# Nanobody swaps against a Myxococcota glutathione S-transferase

Target, glutathione S-transferase from Myxococcota: MSVTFYYTPQSSAGRIRVSLAELDIPHEVVRIDLRAGDQKKPDFLALNPNGKVPTVVIDGTPVFESVAIQIALGERYGVQKGLWPAPGSPEQLTALTWLAWGQVTLTGTLFRYMGNTSEYFPKEMHNEKQAEQALTEMRDLLRILDSRLDGRPYLTGERCTLVDLDLATMLGWGLMAAKIDIAELKNLQGWLGRIAERPAVKAAMAET

Starting nanobody (VHH), numbered sequentially: EVQLVESGGGLVQAGGSLRLSCVASGIYLSDGLHAWYRQPPGNERDWVATIFESFTFYADSVKGRFTVSRDNAKNTLYLQMNSLEPEDTATYYCWDREAKIWGQGTLVTVSS

In silico complex, binder last:
């Protein structure tokens, strides 16, 4: 059995890095230098035709897209470690739902807000009305998440899964970078704190 | 050694279409941030469109008419411009955020 993780530091691939650390499975790490064009080389394009990280190879089979990678890791390695719901369980349907929600629904709104407020994006792109609309939508999404966590320490219930790790990693960074105040969202705050204090999460986030 | 070279500009009638290309050399385009700007004659450079990862953003004046895209295999950024208006007349520039470089520009003239 082999797992090879293709990675660029300081990229969205960091959430897969957190999952691998929590699963504590043997794996190789291959650094991809985007400025040198490593992602455009035929060897890498054969694994991921989009030329993007993260990409994982599991027993010779390439997997790309963060959602697909998390599902593959969860189903193959997470169930016996309590980090992924059992096949056929209602909790597995819930995990898939919230994982996809994070990628499809939440991330798009977060980047629309950042595109209108962040210094990383051209200042000419910033539009106050668009920023206000995106922030309103973002707050509505965060309230949905906070409500989901009411009476549930984690998104699927009593256990932390790769879904919690994925969403909390992306969101923790995104909220800080976007300077979004969540003081009124107590369940969300507690959830972010619980995940951030996990030893494997700390170790993974300390690496560059 | 790092360059961005725009092409595809020219004279077009109002209501027409053009596709601009921006070929990068000395670097490979990635999921980083790239943008199109334009400078109308005698005016400041205006933002037109941005592509960042899978997300695209547009100025209100071009939304619905222009589409930015990226072909990583050809190391090229595109701007598809449809339903062109005389107000779209400008020199169009591409921009790479990480290298902080501009192309030399390509002139688009839209006649009424």
């Amino acid at each position: 059995m082999s797992v090879t993780f293709y990675y660029t530091p300081q990229s969205s691939a960091g959430r897969i890095r957190v999952s691998l650390a929590e699963l504590d499975i043997p794996h190789e790490v291959v650094r991809i230098d985007l400025r040198a064009g490593d992602q455009k080389k035929p060897d890498f394009l054969a694994l991921n035709p989009n030329g993007k990280v993260p990409t994982v190879v599991i027993d010779g089979t390439p997997v790309f897209e963060s959602v697909a990678i998390q599902i593959a890791l969860g189903e193959r390695y997470g169930v016996q470690k309590g980090l992924w719901p059992a096949p056929g369980s209602p909790e597995q349907l819930t995990a898939l739902t919230w994982l996809a929600w994070g990628q499809v629904t939440l991330t798009g709104t977060l980047f629309r807000y950042m595109g209108n407020t962040s210094e990383y994006f051209p200042k000419e792109m910033h539009n106050e009305k668009q920023a206000e609309q995106a922030l309103t939508e973002m707050r509505d999404l965060l309230r949905i998440l906070d409500s989901r966590l009411d009476g549930r320490p984690y998104l699927t219930g009593e256990r932390c899964t790769l879904v919690d790790l994925d969403l909390a990693t992306m969101l923790g960074w995104g909220l800080m970078a976007a300077k979004i105040d969540i003081a009124e969202l107590k369940n969300l705050q507690g959830w972010l704190g619980r995940i951030a204090e996990r030893p494997a999460v700390k170790a993974a986030m300390a690496e560059t | 050694e790092v360059q961005l070279v725009e092409s595809g500009g020219g004279l077009v009638q109002a209501g027409g279409s053009l596709r601009l290309s921006c070929v990068a050399s000395g670097i490979y385009l990635s999921d980083g941030l790239h943008a199109w700007y334009r400078q109308p004659p005698g005016n400041e450079r205006d933002w037109v469109a941005t592509i960042f990862e899978s997300f695209t953003f547009y100025a209100d004046s071009v939304k619905g008419r222009f589409t930015v895209s990226r072909d990583n295999a050809k190391n090229t950024l595109y701007l598809q411009m449809n339903s062109l208006e005389p107000e779209d007349t400008a020199t169009y520039y591409c921009w790479d955020r990480e290298a902080k470089i501009w192309g030399q520009g390509t002139l688009v003239t839209v006649s009424s």

All structures and binding outcomes here were computed, not measured.

## S30D

The binder's S30, in CDR1, only grazed target Q39. The S30D candidate was predicted to bind better and became the incumbent. D30 merely brushed target L34 and Q39, so its contacts did not explain the gain.

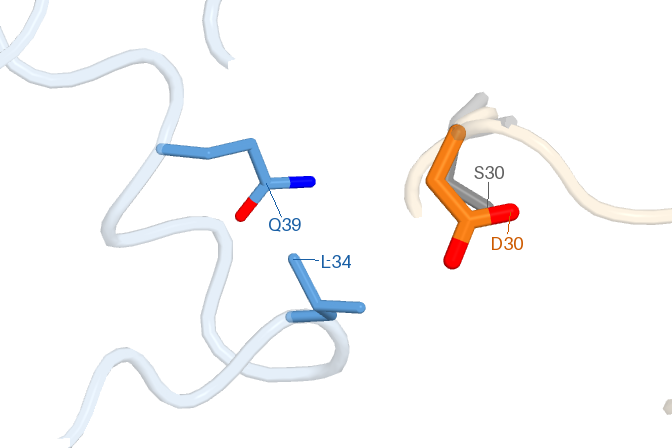
S30D beside target L34 and Q39, with the old side chain gray, the new one orange and target residues blue. Dashes in these pictures mark polar contacts in a single prediction; the text counts only contacts that most of the models share.

## F57V

In CDR2, F57 rested against target G115, F121 and M125. F57V presumably made the binder far inferior to the incumbent in predicted binding. No reliable pose emerged. Valine was probably too short to fill this largely nonpolar patch.

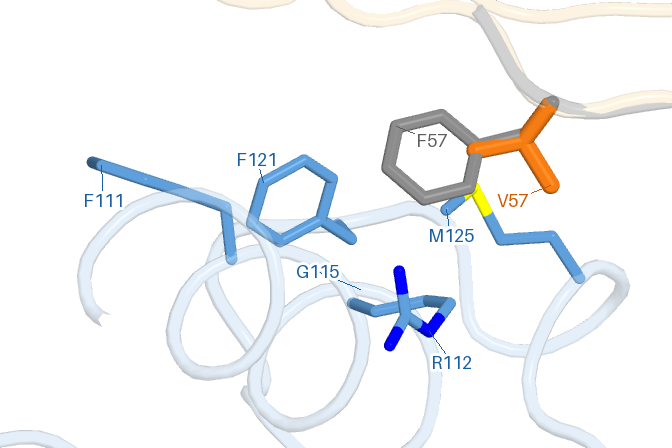
F57V laid onto the earlier pose, with target F111, R112, G115, F121 and M125.

## F57W

The same F57, lying against target G115, F121 and M125, became tryptophan. Carrying F57W, the binder improved in predicted binding and became the incumbent. W57 kept those partners and added target F111, while binder W95 gained contact with target P122. The larger ring likely covered the patch more fully.

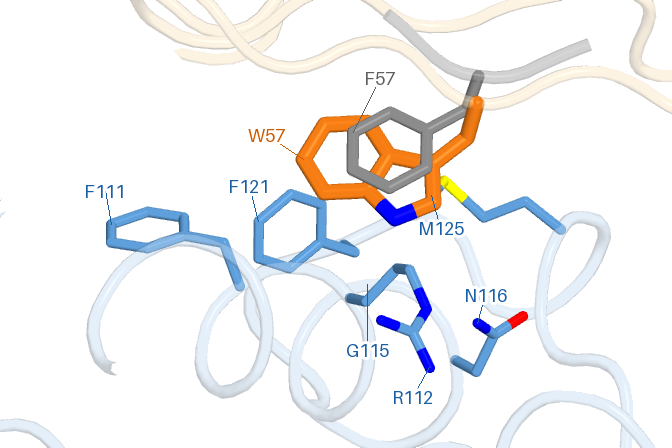
F57W among target F111, R112, G115, N116, F121 and M125.

## I27T

CDR1's I27 lightly touched target R35. Under I27T, predicted binding was essentially unaffected, and the incumbent stayed. T27 made no lasting contact, suggesting that the original touch mattered little.

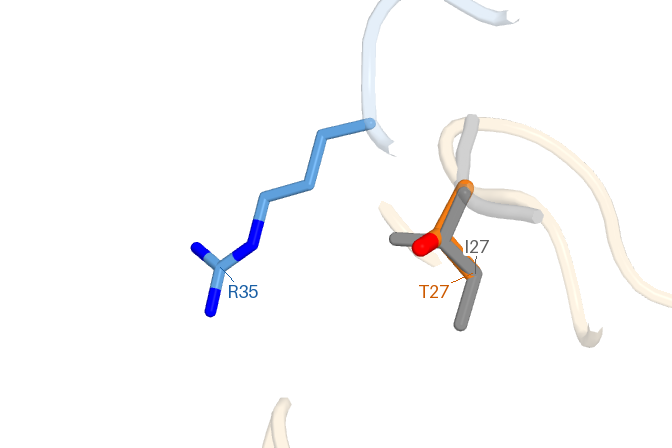
I27T near target R35.

## R97N

In CDR3, R97 leaned on target Y120 and hydrogen-bonded to its backbone. The R97N form performed on a par with the incumbent in the predictions and was not kept. N97 retained the hydrogen bond without the packing. Binder D30 lost a salt bridge it had by then formed with target K40, and binder W95 left target P122. Arginine's length and charge seemed dispensable.

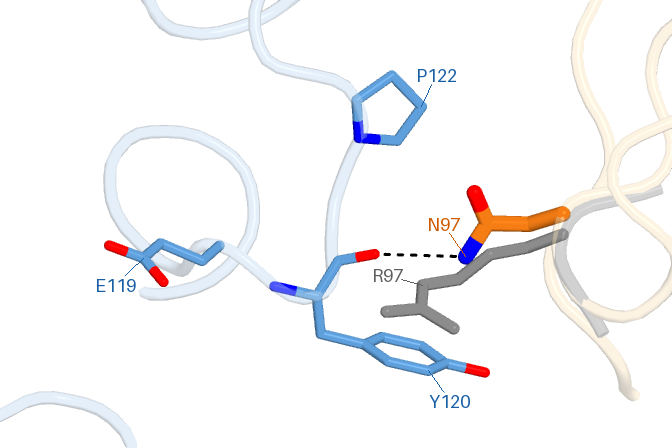
R97N with target E119, Y120 and P122.

## F52P

CDR2's F52 nestled against the target aromatics F111, Y120 and F121. For the F52P candidate, the interface was predicted to be far worse, and the swap was dropped. The complex could not be modelled reliably. Proline probably removed much of the nonpolar contact and may also have distorted the loop.

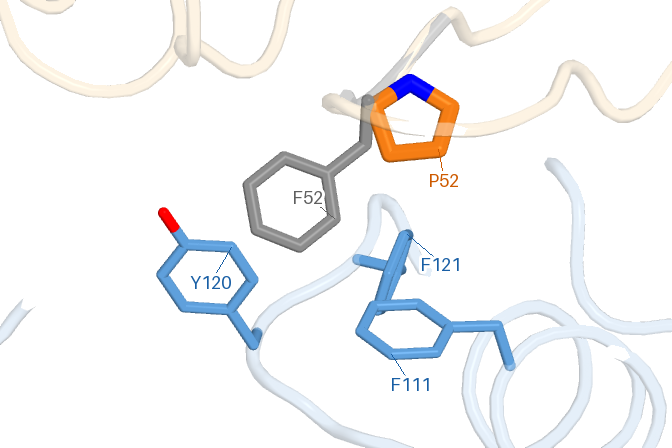
F52P laid onto the earlier pose, with target F111, Y120 and F121.

## Y28F

In CDR1, Y28 lay against target A36, G37 and K40. In predicted binding, Y28F left the binder level with the incumbent, which stayed. F28 met target R35, G37 and K40. Binder D60 lost its hydrogen bond to target N127, and binder E98 its contact with R35. The ring apparently sufficed without the hydroxyl.

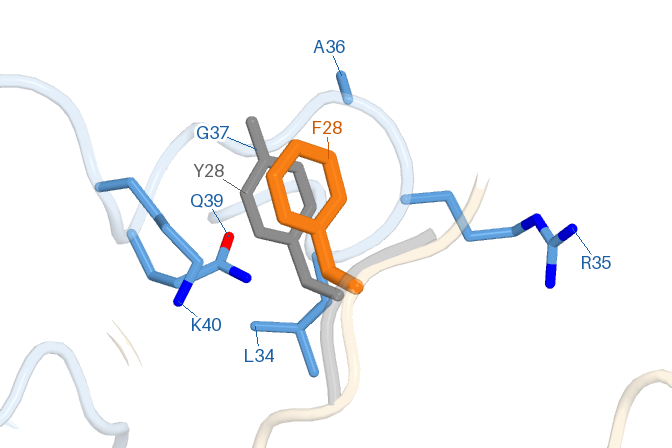
Y28F with target L34, R35, A36, G37, Q39 and K40.

## F52I

This swap put isoleucine in place of F52, the ring contacting target F111, Y120 and F121. Carrying F52I, the binder was impaired in predicted binding and was set aside. I52 reached only F121, and binder D60 lost its hydrogen bond to target N127. Branching close to the backbone may have fitted the aromatic cluster poorly.

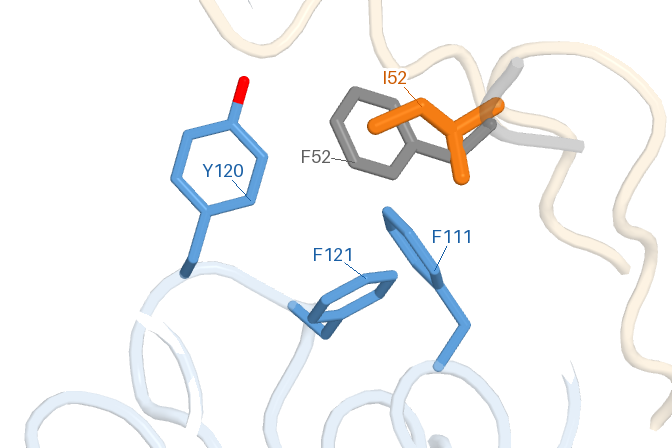
F52I facing target F111, Y120 and F121.

## F52L

Leucine next replaced F52 against target F111, Y120 and F121. Under F52L, computed binding was about the same, so phenylalanine stayed. L52 held F111 and F121, though binder D30 lost its salt bridge to target K40. Leucine branches farther out than its isomer isoleucine, suggesting that shape and reach to F111 mattered more than aromaticity.

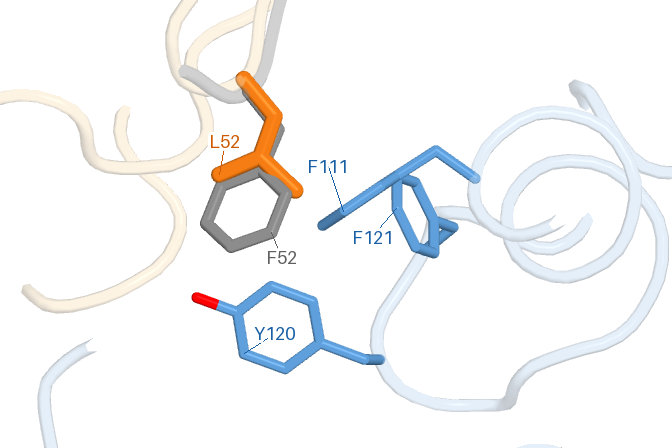
F52L facing target F111, Y120 and F121.

## K100D

CDR3's K100 had no persistent target contact. The K100D form was predicted to perform much like the incumbent and was not adopted. D100 also stayed clear of the target, which probably explained why reversing the charge made little difference.

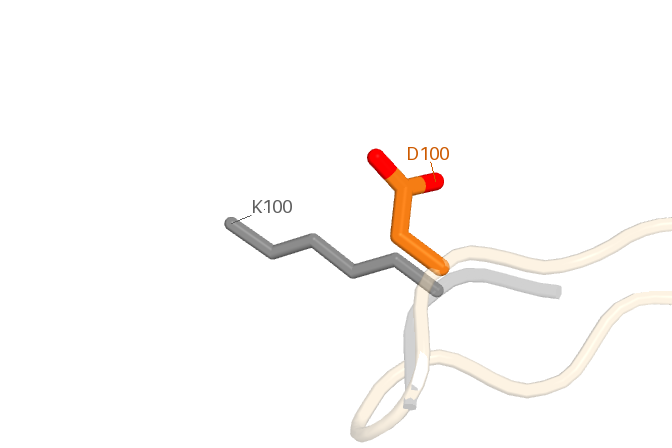
K100D, with no target residue close enough to draw.

## I27V

I27, which grazed target R35, was shortened to valine. The I27V candidate was predicted to bind no differently, and the incumbent stood. V27 sat more firmly against R35, but, as with threonine, altering this peripheral contact seemed to count for little.

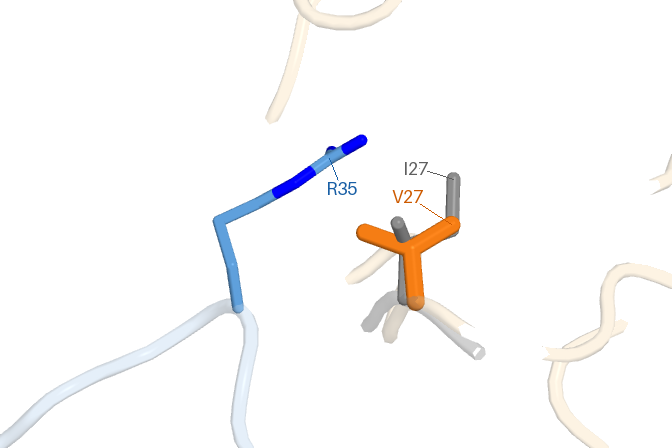
I27V near target R35.

## R97H

Histidine replaced R97, which lay against target Y120 and bonded to its backbone. R97H left the binder on par with the incumbent in expected binding and was not retained. H97 kept the hydrogen bond and touched target P122, which binder W95 no longer did. All the residues tried here made that bond, perhaps explaining their equivalence.

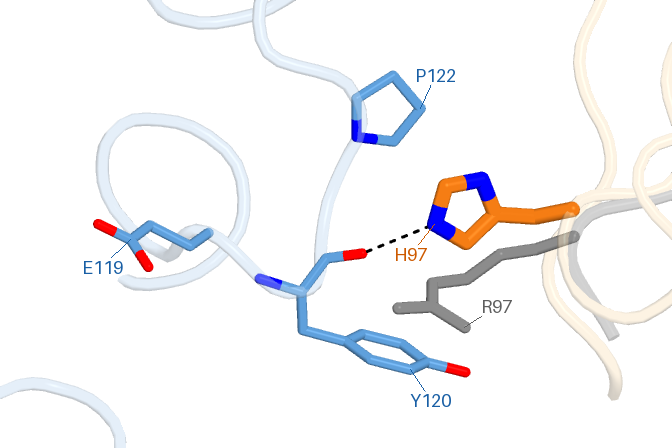
R97H with target E119, Y120 and P122.

## Y28R

Arginine replaced the Y28 ring resting on target A36, G37 and K40. Carrying Y28R, the binder was greatly impaired in predicted binding and was discarded. R28 only skimmed target L34, G37, Q39 and K40, and binder D30 lost its salt bridge to K40. The likely costs were the missing ring and a positive charge near target R35 and K40.

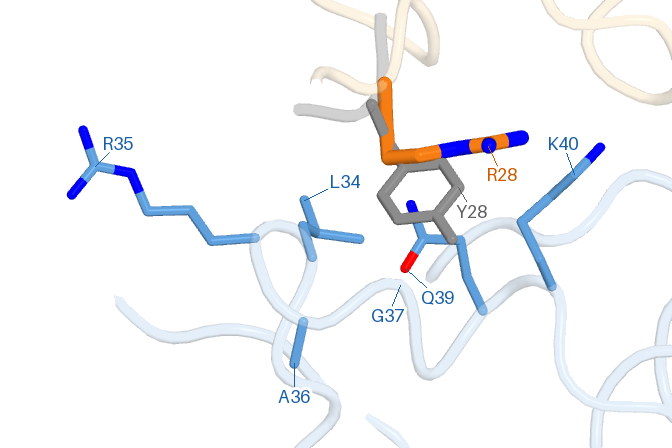
Y28R with target L34, R35, A36, G37, Q39 and K40.

## D30G

In the incumbent, D30 pressed against target Q39, hydrogen-bonded to it and formed a salt bridge with target K40. Under D30G, predicted binding was worse, so aspartate stayed. G30 made no stable contact. Together with the earlier gain over serine, this suggested that a carboxylate suited this polar, positively charged edge.

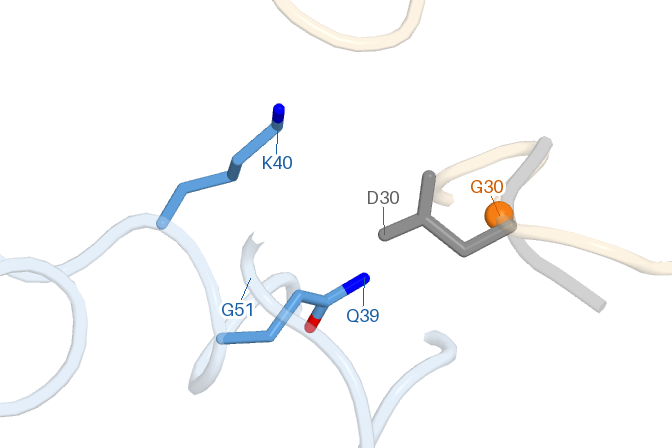
D30G with target Q39, K40 and G51.

## A99R

CDR3's A99 made slight contact with target R35. The A99R form performed about as well as the incumbent in the predictions and was not carried forward. R99 likewise only brushed R35, probably too loosely for the like charges to matter.

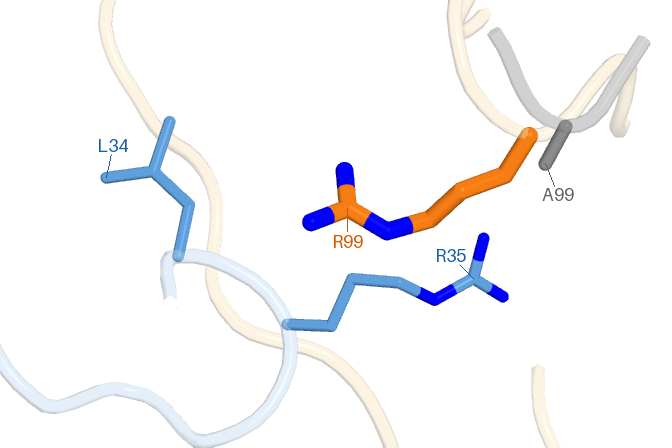
A99R near target L34 and R35.

## G32F

G32, in CDR1, had no consistent target contact. The G32F candidate was predicted to bind better and became the incumbent. F32 settled against target L34 and R35. Binder Y28 gained backbone hydrogen bonding with R35, and binder E98 hydrogen-bonded to target Y120 while leaving R35. Binder D30 lost its packing against target Q39 but kept the hydrogen bond. The ring probably filled unused space and may have steadied CDR1.

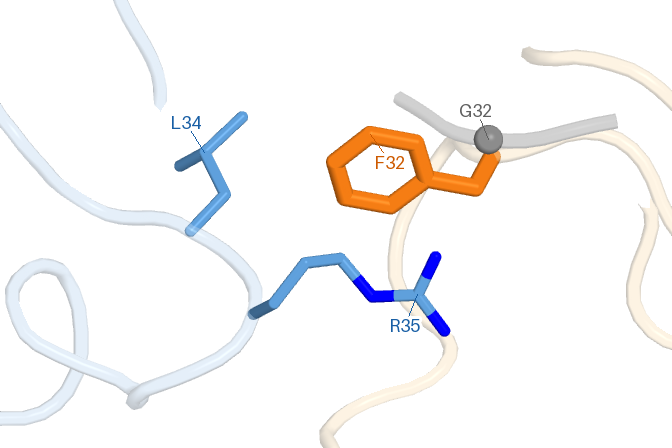
G32F with target L34 and R35.

## The resulting design

The best design combined S30D, F57W and G32F. Its predicted binding was far better than the starting nanobody's, with moderate confidence in the modelled interface.

Final sequence: EVQLVESGGGLVQAGGSLRLSCVASGIYLDDFLHAWYRQPPGNERDWVATIFESFTWYADSVKGRFTVSRDNAKNTLYLQMNSLEPEDTATYYCWDREAKIWGQGTLVTVSS

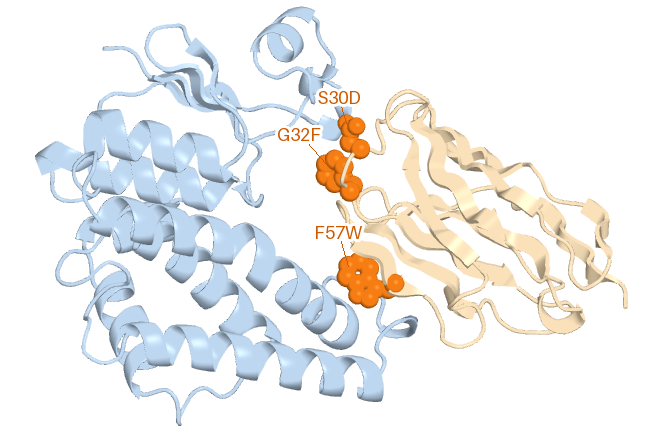
The whole final complex, with the target pale blue, the binder pale orange and side chains that differ from the start as orange spheres.

## What the target wanted

The predictions favored large nonpolar CDR2 side chains against target F111, F121 and M125. Tryptophan did best at binder position 57, while position 52 accepted phenylalanine or leucine. Binder L33, W47 and F55 extended this contact area but were never varied.

Around target L34 to K40, the predictions favored rings and an acid in CDR1: tyrosine or phenylalanine at 28, aspartate at 30 and phenylalanine at 32. The final model also held untested salt bridges from binder D31 to target K52 and binder D96 to target R35.

Binder positions 27, 97, 99 and 100 tolerated the swaps tried without gaining from them. The predictions argued most strongly against valine at 57, proline at 52 and arginine at 28, and also against isoleucine at 52 and glycine at 30.